A tryptophan, the first of an adjacent pair on a helix, was the most distinctive residue of the site considered here, on the UPF0102 protein KJ904_04430 from Alphaproteobacteria. The binder was a helical minibinder of 66 residues. Every structure and outcome below was computed, and none came from a binding experiment.

Target sequence: MSRSRQTRQAARQRGRAAETLCVWWLRLKGYRIIGRDLRTPVGEIDILARRGDTLAVIEVKARATQDDAGAAILPAQQRRIARALDWVVQRRGDLQALSPRFDAMLIGGGRLPRHLTDAWRIE

Starting binder: MSEEERERLRRQAERLFEAFVARHPGGEPTPEEVEEFRRELFRAYERVGISLEPEAFLRFLDEVMQ

Folding the sequences together gives this model.
């Protein structure tokens, strides 16, 4: 039995557990989860959630260190996420009145996800 | 709130969050599980002098968690 196979299985479980912790963290803060791992023809959204009039589009990032360097979302990915949001909202009239906000959540390095609201904007 | 105070509150939340996750190993959170943790955190913060109305507490968590 290869030790690398067990290591990969443990990493996958930690990744799923970390995303689940992000969902718990968001629900603790009063968000309602609209969807997870939303795949569209034009892009993907890790977590889509709402609280009040805010529609939060959340990208989950692994922390590379204890700083926030891993929070950066490349412009091309920002555009794909924005297109994916447009695709979803066009099909969900209940979301059209909400104000979009693009967030990041950093996992790993610490025990609690770090939630960075308004981490980038569409220009 | 000072950055030192925010970090203390975050560490406190982290300890409680770890214990809570350990007690609820089923994966997807339920509304009841979330409410239970929120109450536990609220009580913990009360013990250190933070006493807020429920709606204000949710907004306070935004500040602590950033």
């Amino acid at each position: 039995m290869s030790r690398s196979r067990q290591t990969r299985q443990a990493a996958r479980q930690r990744g799923r557990a970390a995303e689940t912790l992000c969902v718990w963290w968001l629900r603790l803060k009063g968000y309602r989860i609209i969807g997870r791992d939303l795949r569209t023809p034009v892009g993907e959204i890790d977590i889509l959630a709402r609280r009040g009039d805010t529609l939060a589009v959340i990208e989950v990032k692994a922390r590379a260190t204890q700083d926030d360097a891993g929070a950066a979302i490349l412009p091309a990915q920002q555009r794909r996420i924005a297109r994916a949001l447009d695709w979803v909202v066009q099909r969900r009239g209940d979301l059209q009145a909400l104000s979009p906000r693009f967030d990041a959540m950093l996992i790993g390095g610490g025990r609690l996800p770090r939630h960075l609201t308004d981490a980038w904007r569409i220009e | 709130m000072s950055e030192e105070e925010r970090e203390r509150l975050r560490r406190q939340a982290e300890r409680l969050f770890e214990a809570f996750v350990a007690r609820h190993p089923g994966g997807e959170p339920t509304p009841e599980e979330v409410e239970e943790f929120r109450r536990e955190l609220f009580r913990a913060y009360e013990r250190v002098g933070i006493s807020l109305e429920p709606e204000a507490f949710l907004r306070f968590l935004d500040e602590v968690m950033q």

A script chose the binder mutations, and each step was compared with the template, meaning the best design up to that point.

Step 1 combined F17L in helix 1 with M65F in helix 3. The starting binder could not be placed reliably on the target, so neither original residue had contacts worth interpreting. The pair was predicted to be tolerated, without any gain. Placement remained uncertain, and the start stayed as the template.

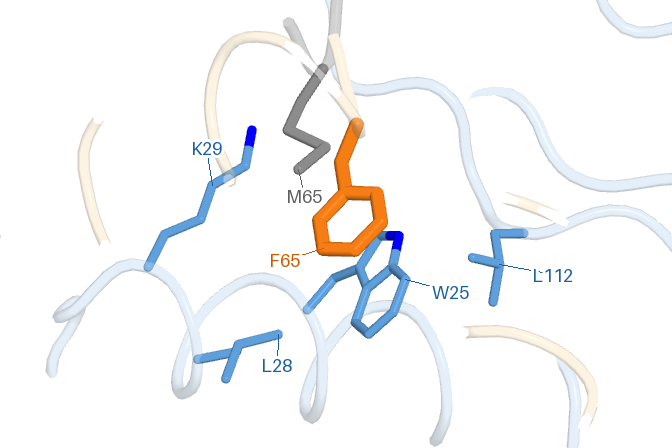
M65F near target W25, L28, K29 and L112, with the old side chain in gray, the new one in orange and target residues in blue. Each close-up shows one of several predicted models, with close polar atoms joined by dashes; the text goes by what most predictions agree on, which may be fewer bonds.

Step 2 introduced F20H in helix 1 and L41H in helix 2, again at positions with no assignable partners. The design ranked worse and was dropped. No dependable binding mode emerged to explain this, although replacing two hydrophobic residues with polar histidines may have loosened the binder's own packing.

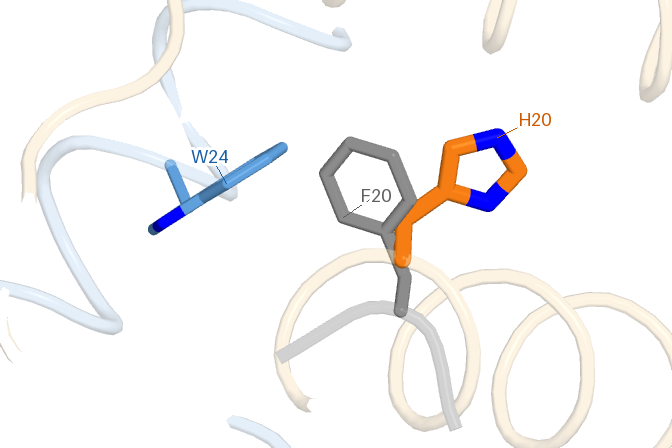
F20H beside target W24.

Step 3 replaced two glutamates of the still unplaced binder, through E18F in helix 1 and E63V in helix 3. The modelled interface improved, and this became the template. The binder now had a defined position, with F18 lying against target L21, G110, R111 and L112, while V63 made no consistent contact. An aromatic ring plausibly suited this leucine-lined patch better than a carboxylate, but neither mutation was tested alone.

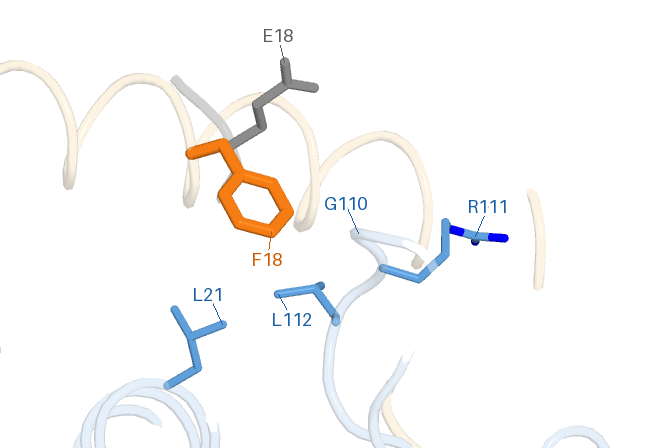
E18F among target L21, G110, R111 and L112.

In step 4, D62N and M65Y changed helix 3, where D62 formed salt bridges with target K29 and R51, and M65 rested on target W25. The result was a poorer predicted binder, so the template stood. N62 kept only a hydrogen bond to target K29, Y65 lay against target L112, and binder L58 gained contact with target K29. Losing the charge pairs was a likely cost, though the shift away from target W25 could also have mattered.

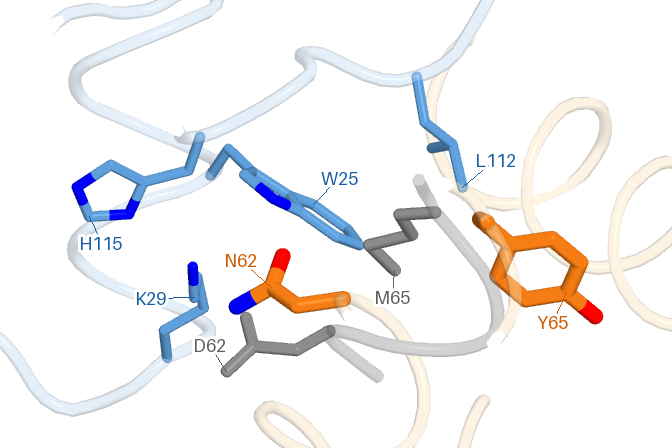
M65Y and D62N with target W25, K29, L112 and H115, the old binder superimposed on the new pose.

Step 5 was F37L alone, at a helix 2 position touching target L28. The ranking hardly moved, and the mutation was not retained. L37 reached both L28 and W24 of the target, and binder E33 also met that tryptophan. The aromatic ring was apparently dispensable here, yet the added contacts brought no clear benefit.

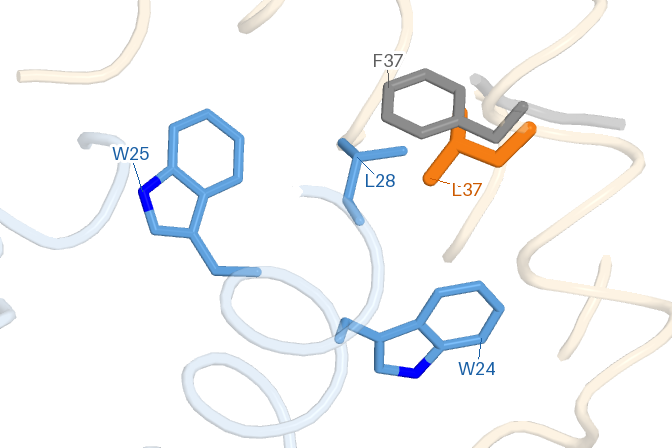
F37L with target W24, W25 and L28.

Step 6 paired A13Q with L61R. In helix 1, A13 only grazed target L112, and in helix 3, L61 had no persistent target partner. This design ranked far worse and was discarded. It could no longer be docked with confidence, which those sparse contacts did not explain. Perhaps glutamine crowded the interface, or arginine disrupted hydrophobic packing within the binder.

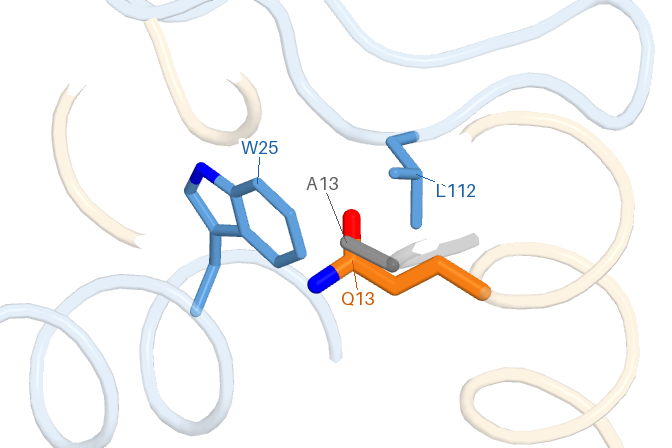
A13Q near target W25 and L112.

Step 7 made R10Y and F17I in helix 1. R10 sat near the like charge of target R111, while F17 nestled among target L21, W24, W25 and L112. The pair was predicted to be damaging and was not kept. The binding mode became uncertain again. A smaller, branched isoleucine may have filled the ring's space poorly, though the tyrosine could have shared the blame.

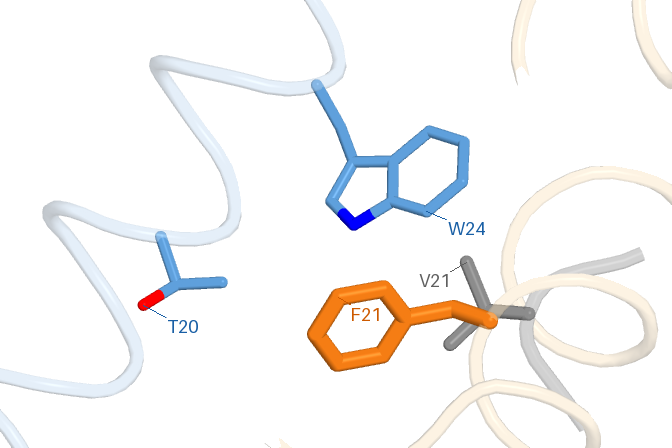
F17I among target L21, W24, W25, L28 and L112.

Step 8 tested V21F, enlarging a helix 1 residue that leaned on target W24.

Step 9 was P31D.

That order needs correcting, since V21F preceded R10Y and F17I: V21F was the seventh mutation set tried and the pair the eighth, both on the template from step 3. With V21F the modelled interaction was essentially unchanged, and the template stayed. F21 touched target T20 and W24, while binder V34 picked up target W24 and binder L61 picked up target L28. There seemed to be room for a ring, but no reward for one.

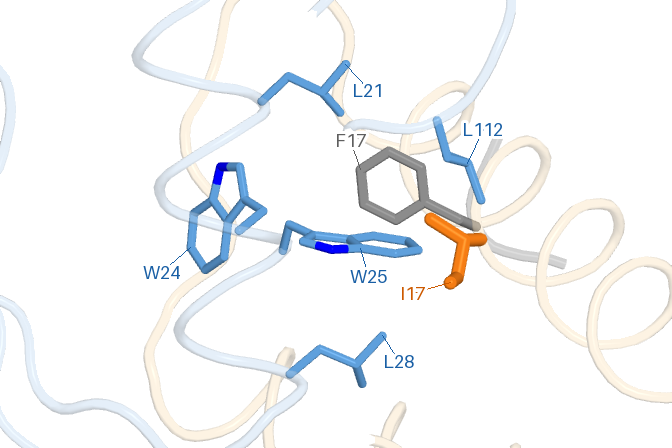
F17I with target L21, W24, W25, L28 and L112, the preceding close-up being that of V21F with target T20 and W24.

The proline replaced in step 9 sat at the start of helix 2 and had no lasting contact with the target. With P31D the modelled interaction became far stronger, giving a new template. D31 formed a salt bridge with target R27, and the backbone of binder P29 hydrogen-bonded to the same arginine. Binder F20 also gained target L28, and binder L58 gained target K29. This single mutation owned the gain, probably because a complementary charge secured this end of the binder.

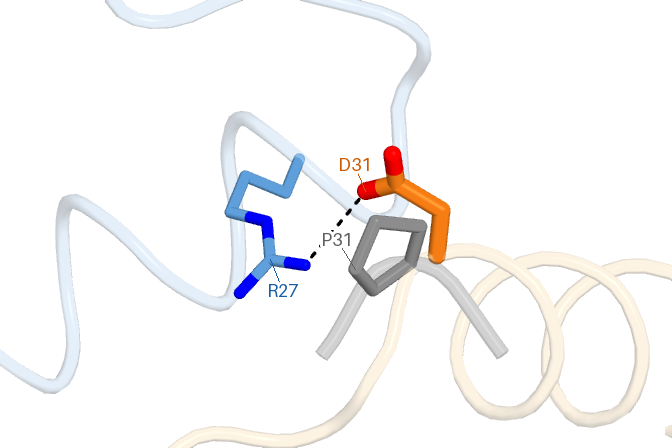
P31D beside target R27.

Step 10 tried M65F by itself, with the methionine now touching target W25 and L112. It was predicted to be tolerated but no better, and was left out. F65 met the same two residues, while binder R11 came close to the like-charged target R111. The ring apparently offered nothing that methionine lacked.

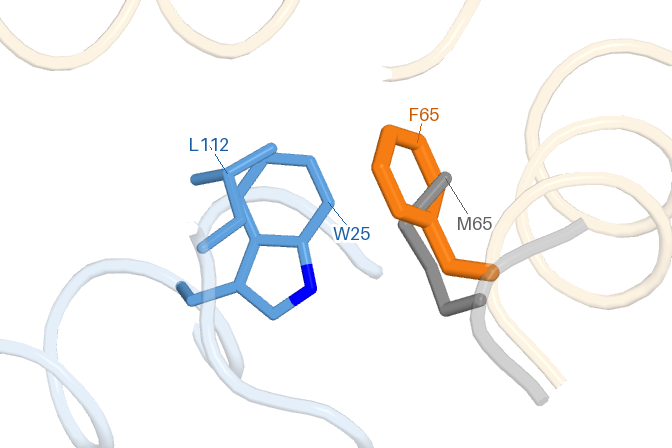
M65F with target W25 and L112.

Step 11 combined F37L and M65I, where F37 contacted target L28 and M65 contacted target W25 and L112. This was a better predicted binder, and both mutations entered the template. L37 held on to target L28, and I65 touched only target W25. Binder D62 gained a hydrogen bond to target Y31 and packing against target Y31 and R51. Meanwhile binder F17 and F20 left target L28, and binder E28 lost a salt bridge to target R36. Compact aliphatic side chains may have let helix 3 settle more favorably. F37L had been neutral earlier, but on a different template, so the credit could not go to M65I alone.

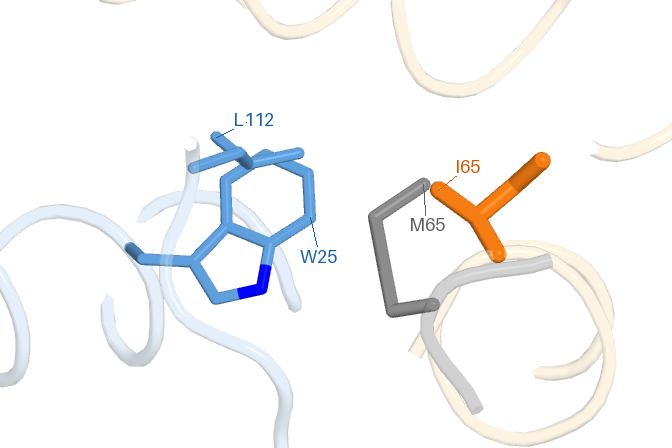
M65I with target W25 and L112.

Step 12 altered neighboring rings through F17L and F18R. F17 had touched target L21, W24, W25 and L112, and F18 had touched target L21, G110 and R111. The modelled interface deteriorated sharply, and the template stayed. L17 retained only target W24, while R18 lay against target G110 and hydrogen-bonded to its backbone. Elsewhere, binder R10 lost its packing against target L112, and binder E28 switched from target R27 to R36. Uncovering much of the hydrophobic patch was the likely cause.

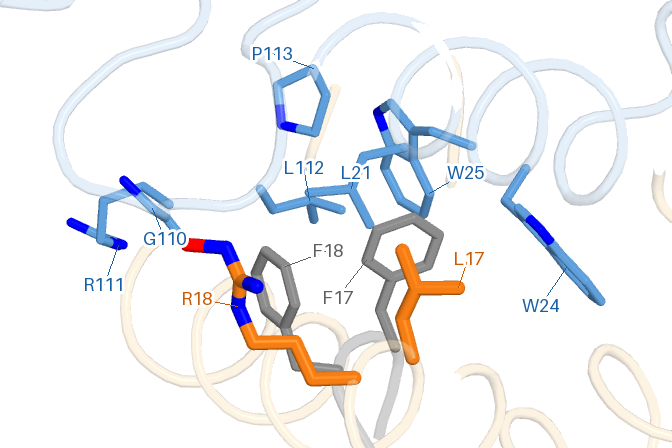
F17L and F18R with target L21, W24, W25, G110, R111, L112 and P113.

Step 13 made F17L and F18L, starting from those same phenylalanine contacts. The design ranked worse and was set aside, though the drop was smaller than in step 12. L17 reached target L21 and W24, L18 reached only target L21, and binder D62 lost target Y31. Since both variants carried F17L, the comparison favored leucine over arginine at position 18. Even so, two leucines seemed too small to span both the target's helix and its nearby loop.

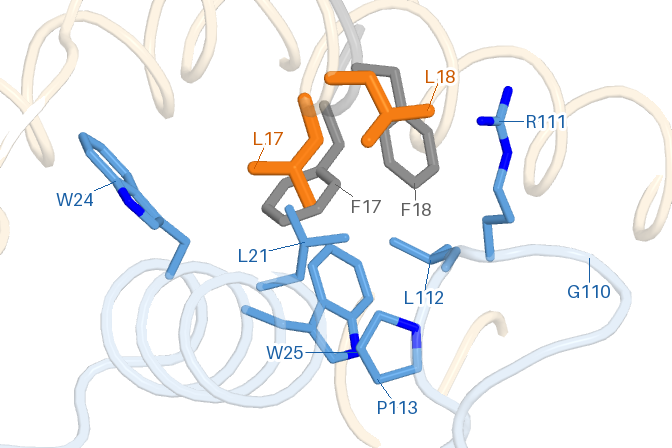
F17L and F18L with target L21, W24, W25, G110, R111, L112 and P113.

Step 14 joined E14R in helix 1 to the reversion I65M. E14 lay against target R111 and L112, with a salt bridge to the first and a hydrogen bond to the backbone of the second, and I65 touched target W25. The modelled interaction got weaker, so neither mutation was kept. R14 still touched target L112 and hydrogen-bonded to the backbone of target G110, while M65 met target W25 and L112. Binder E7 lost its salt bridge to target R111, and binder R10 lost target L112. Reversing a charge beside an arginine plausibly unsettled this region, but the methionine's share was not isolated.

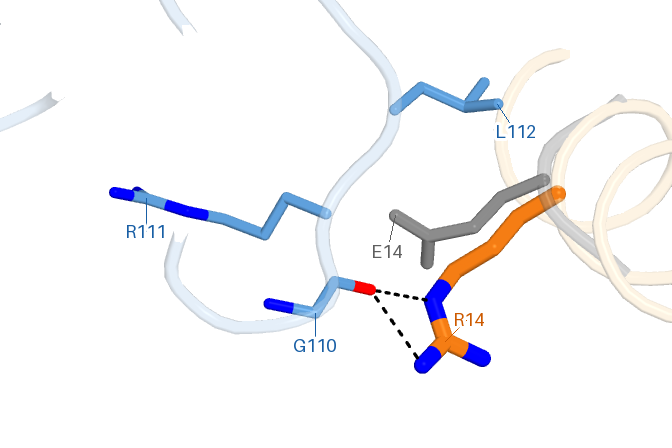
E14R with target G110, R111 and L112.

In step 15, F20Y added a hydroxyl to a helix 1 ring resting on target W24. It ranked about level with the template and was not adopted. Y20 kept that contact, and small shifts elsewhere seemed to cancel: binder F17 gained target L28 and P113, for example, while binder D62 lost its hydrogen bond to target Y31.

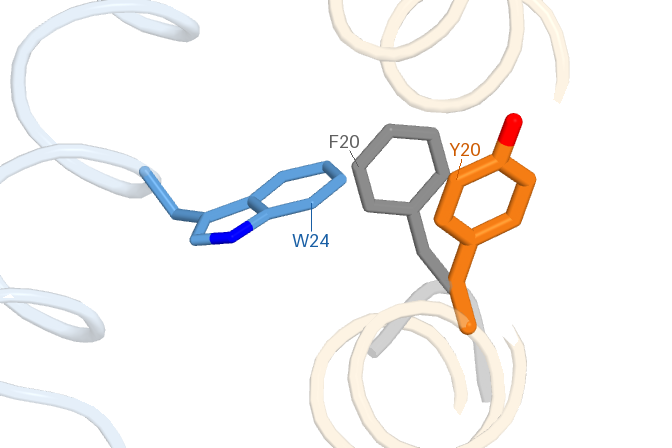
F20Y beside target W24.

Step 16 paired H24F, at a loop residue touching target W24, with L37M, at the helix 2 contact with target L28. Together they were predicted to be damaging, and the template stood. Both new side chains kept the same partners, so the contacts did not explain the decline.

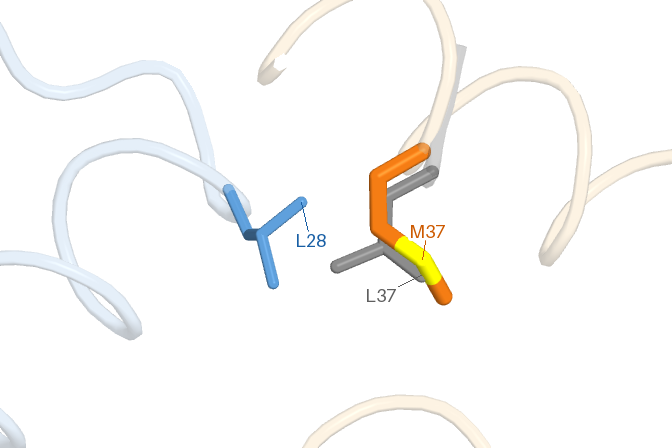
L37M beside target L28.

The best design overall came from step 11. It carried E18F, P31D, F37L, E63V and M65I, ranked far better than the start, and had a confidently predicted interface.

Final binder: MSEEERERLRRQAERLFFAFVARHPGGEPTDEEVEELRRELFRAYERVGISLEPEAFLRFLDVVIQ

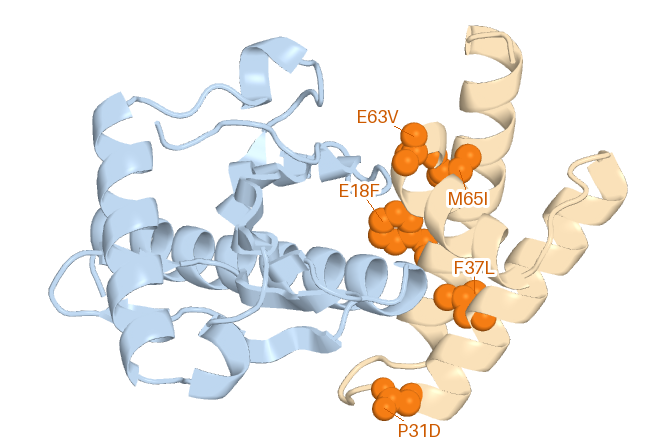
The whole final complex, with the target in pale blue, the binder in pale orange and side chains that differ from the start as orange spheres.

The predictions favored a hydrophobic center flanked by acidic residues. At the center, binder F17 and F18 covered the patch running from target L21, W24 and W25 to the G110–L112 loop. Around it, binder D31 paired with target R27 and R32, binder E7 and E14 with target R111, and binder D62 with target K29 and R51. Of these acids, only D31 was isolated by a single mutation. Leucine at binder position 37 and isoleucine at 65 were favored together, facing target L28 and W25, while extra bulk at binder positions 20 and 21 brought no gain.

The changes to avoid, all seen in paired mutations, were shrinking the central rings, putting arginine at binder positions 14, 18 or 61, neutralizing D62, and placing polar side chains at binder positions 13, 20 or 41. Additional contacts alone did not make a better predicted binder.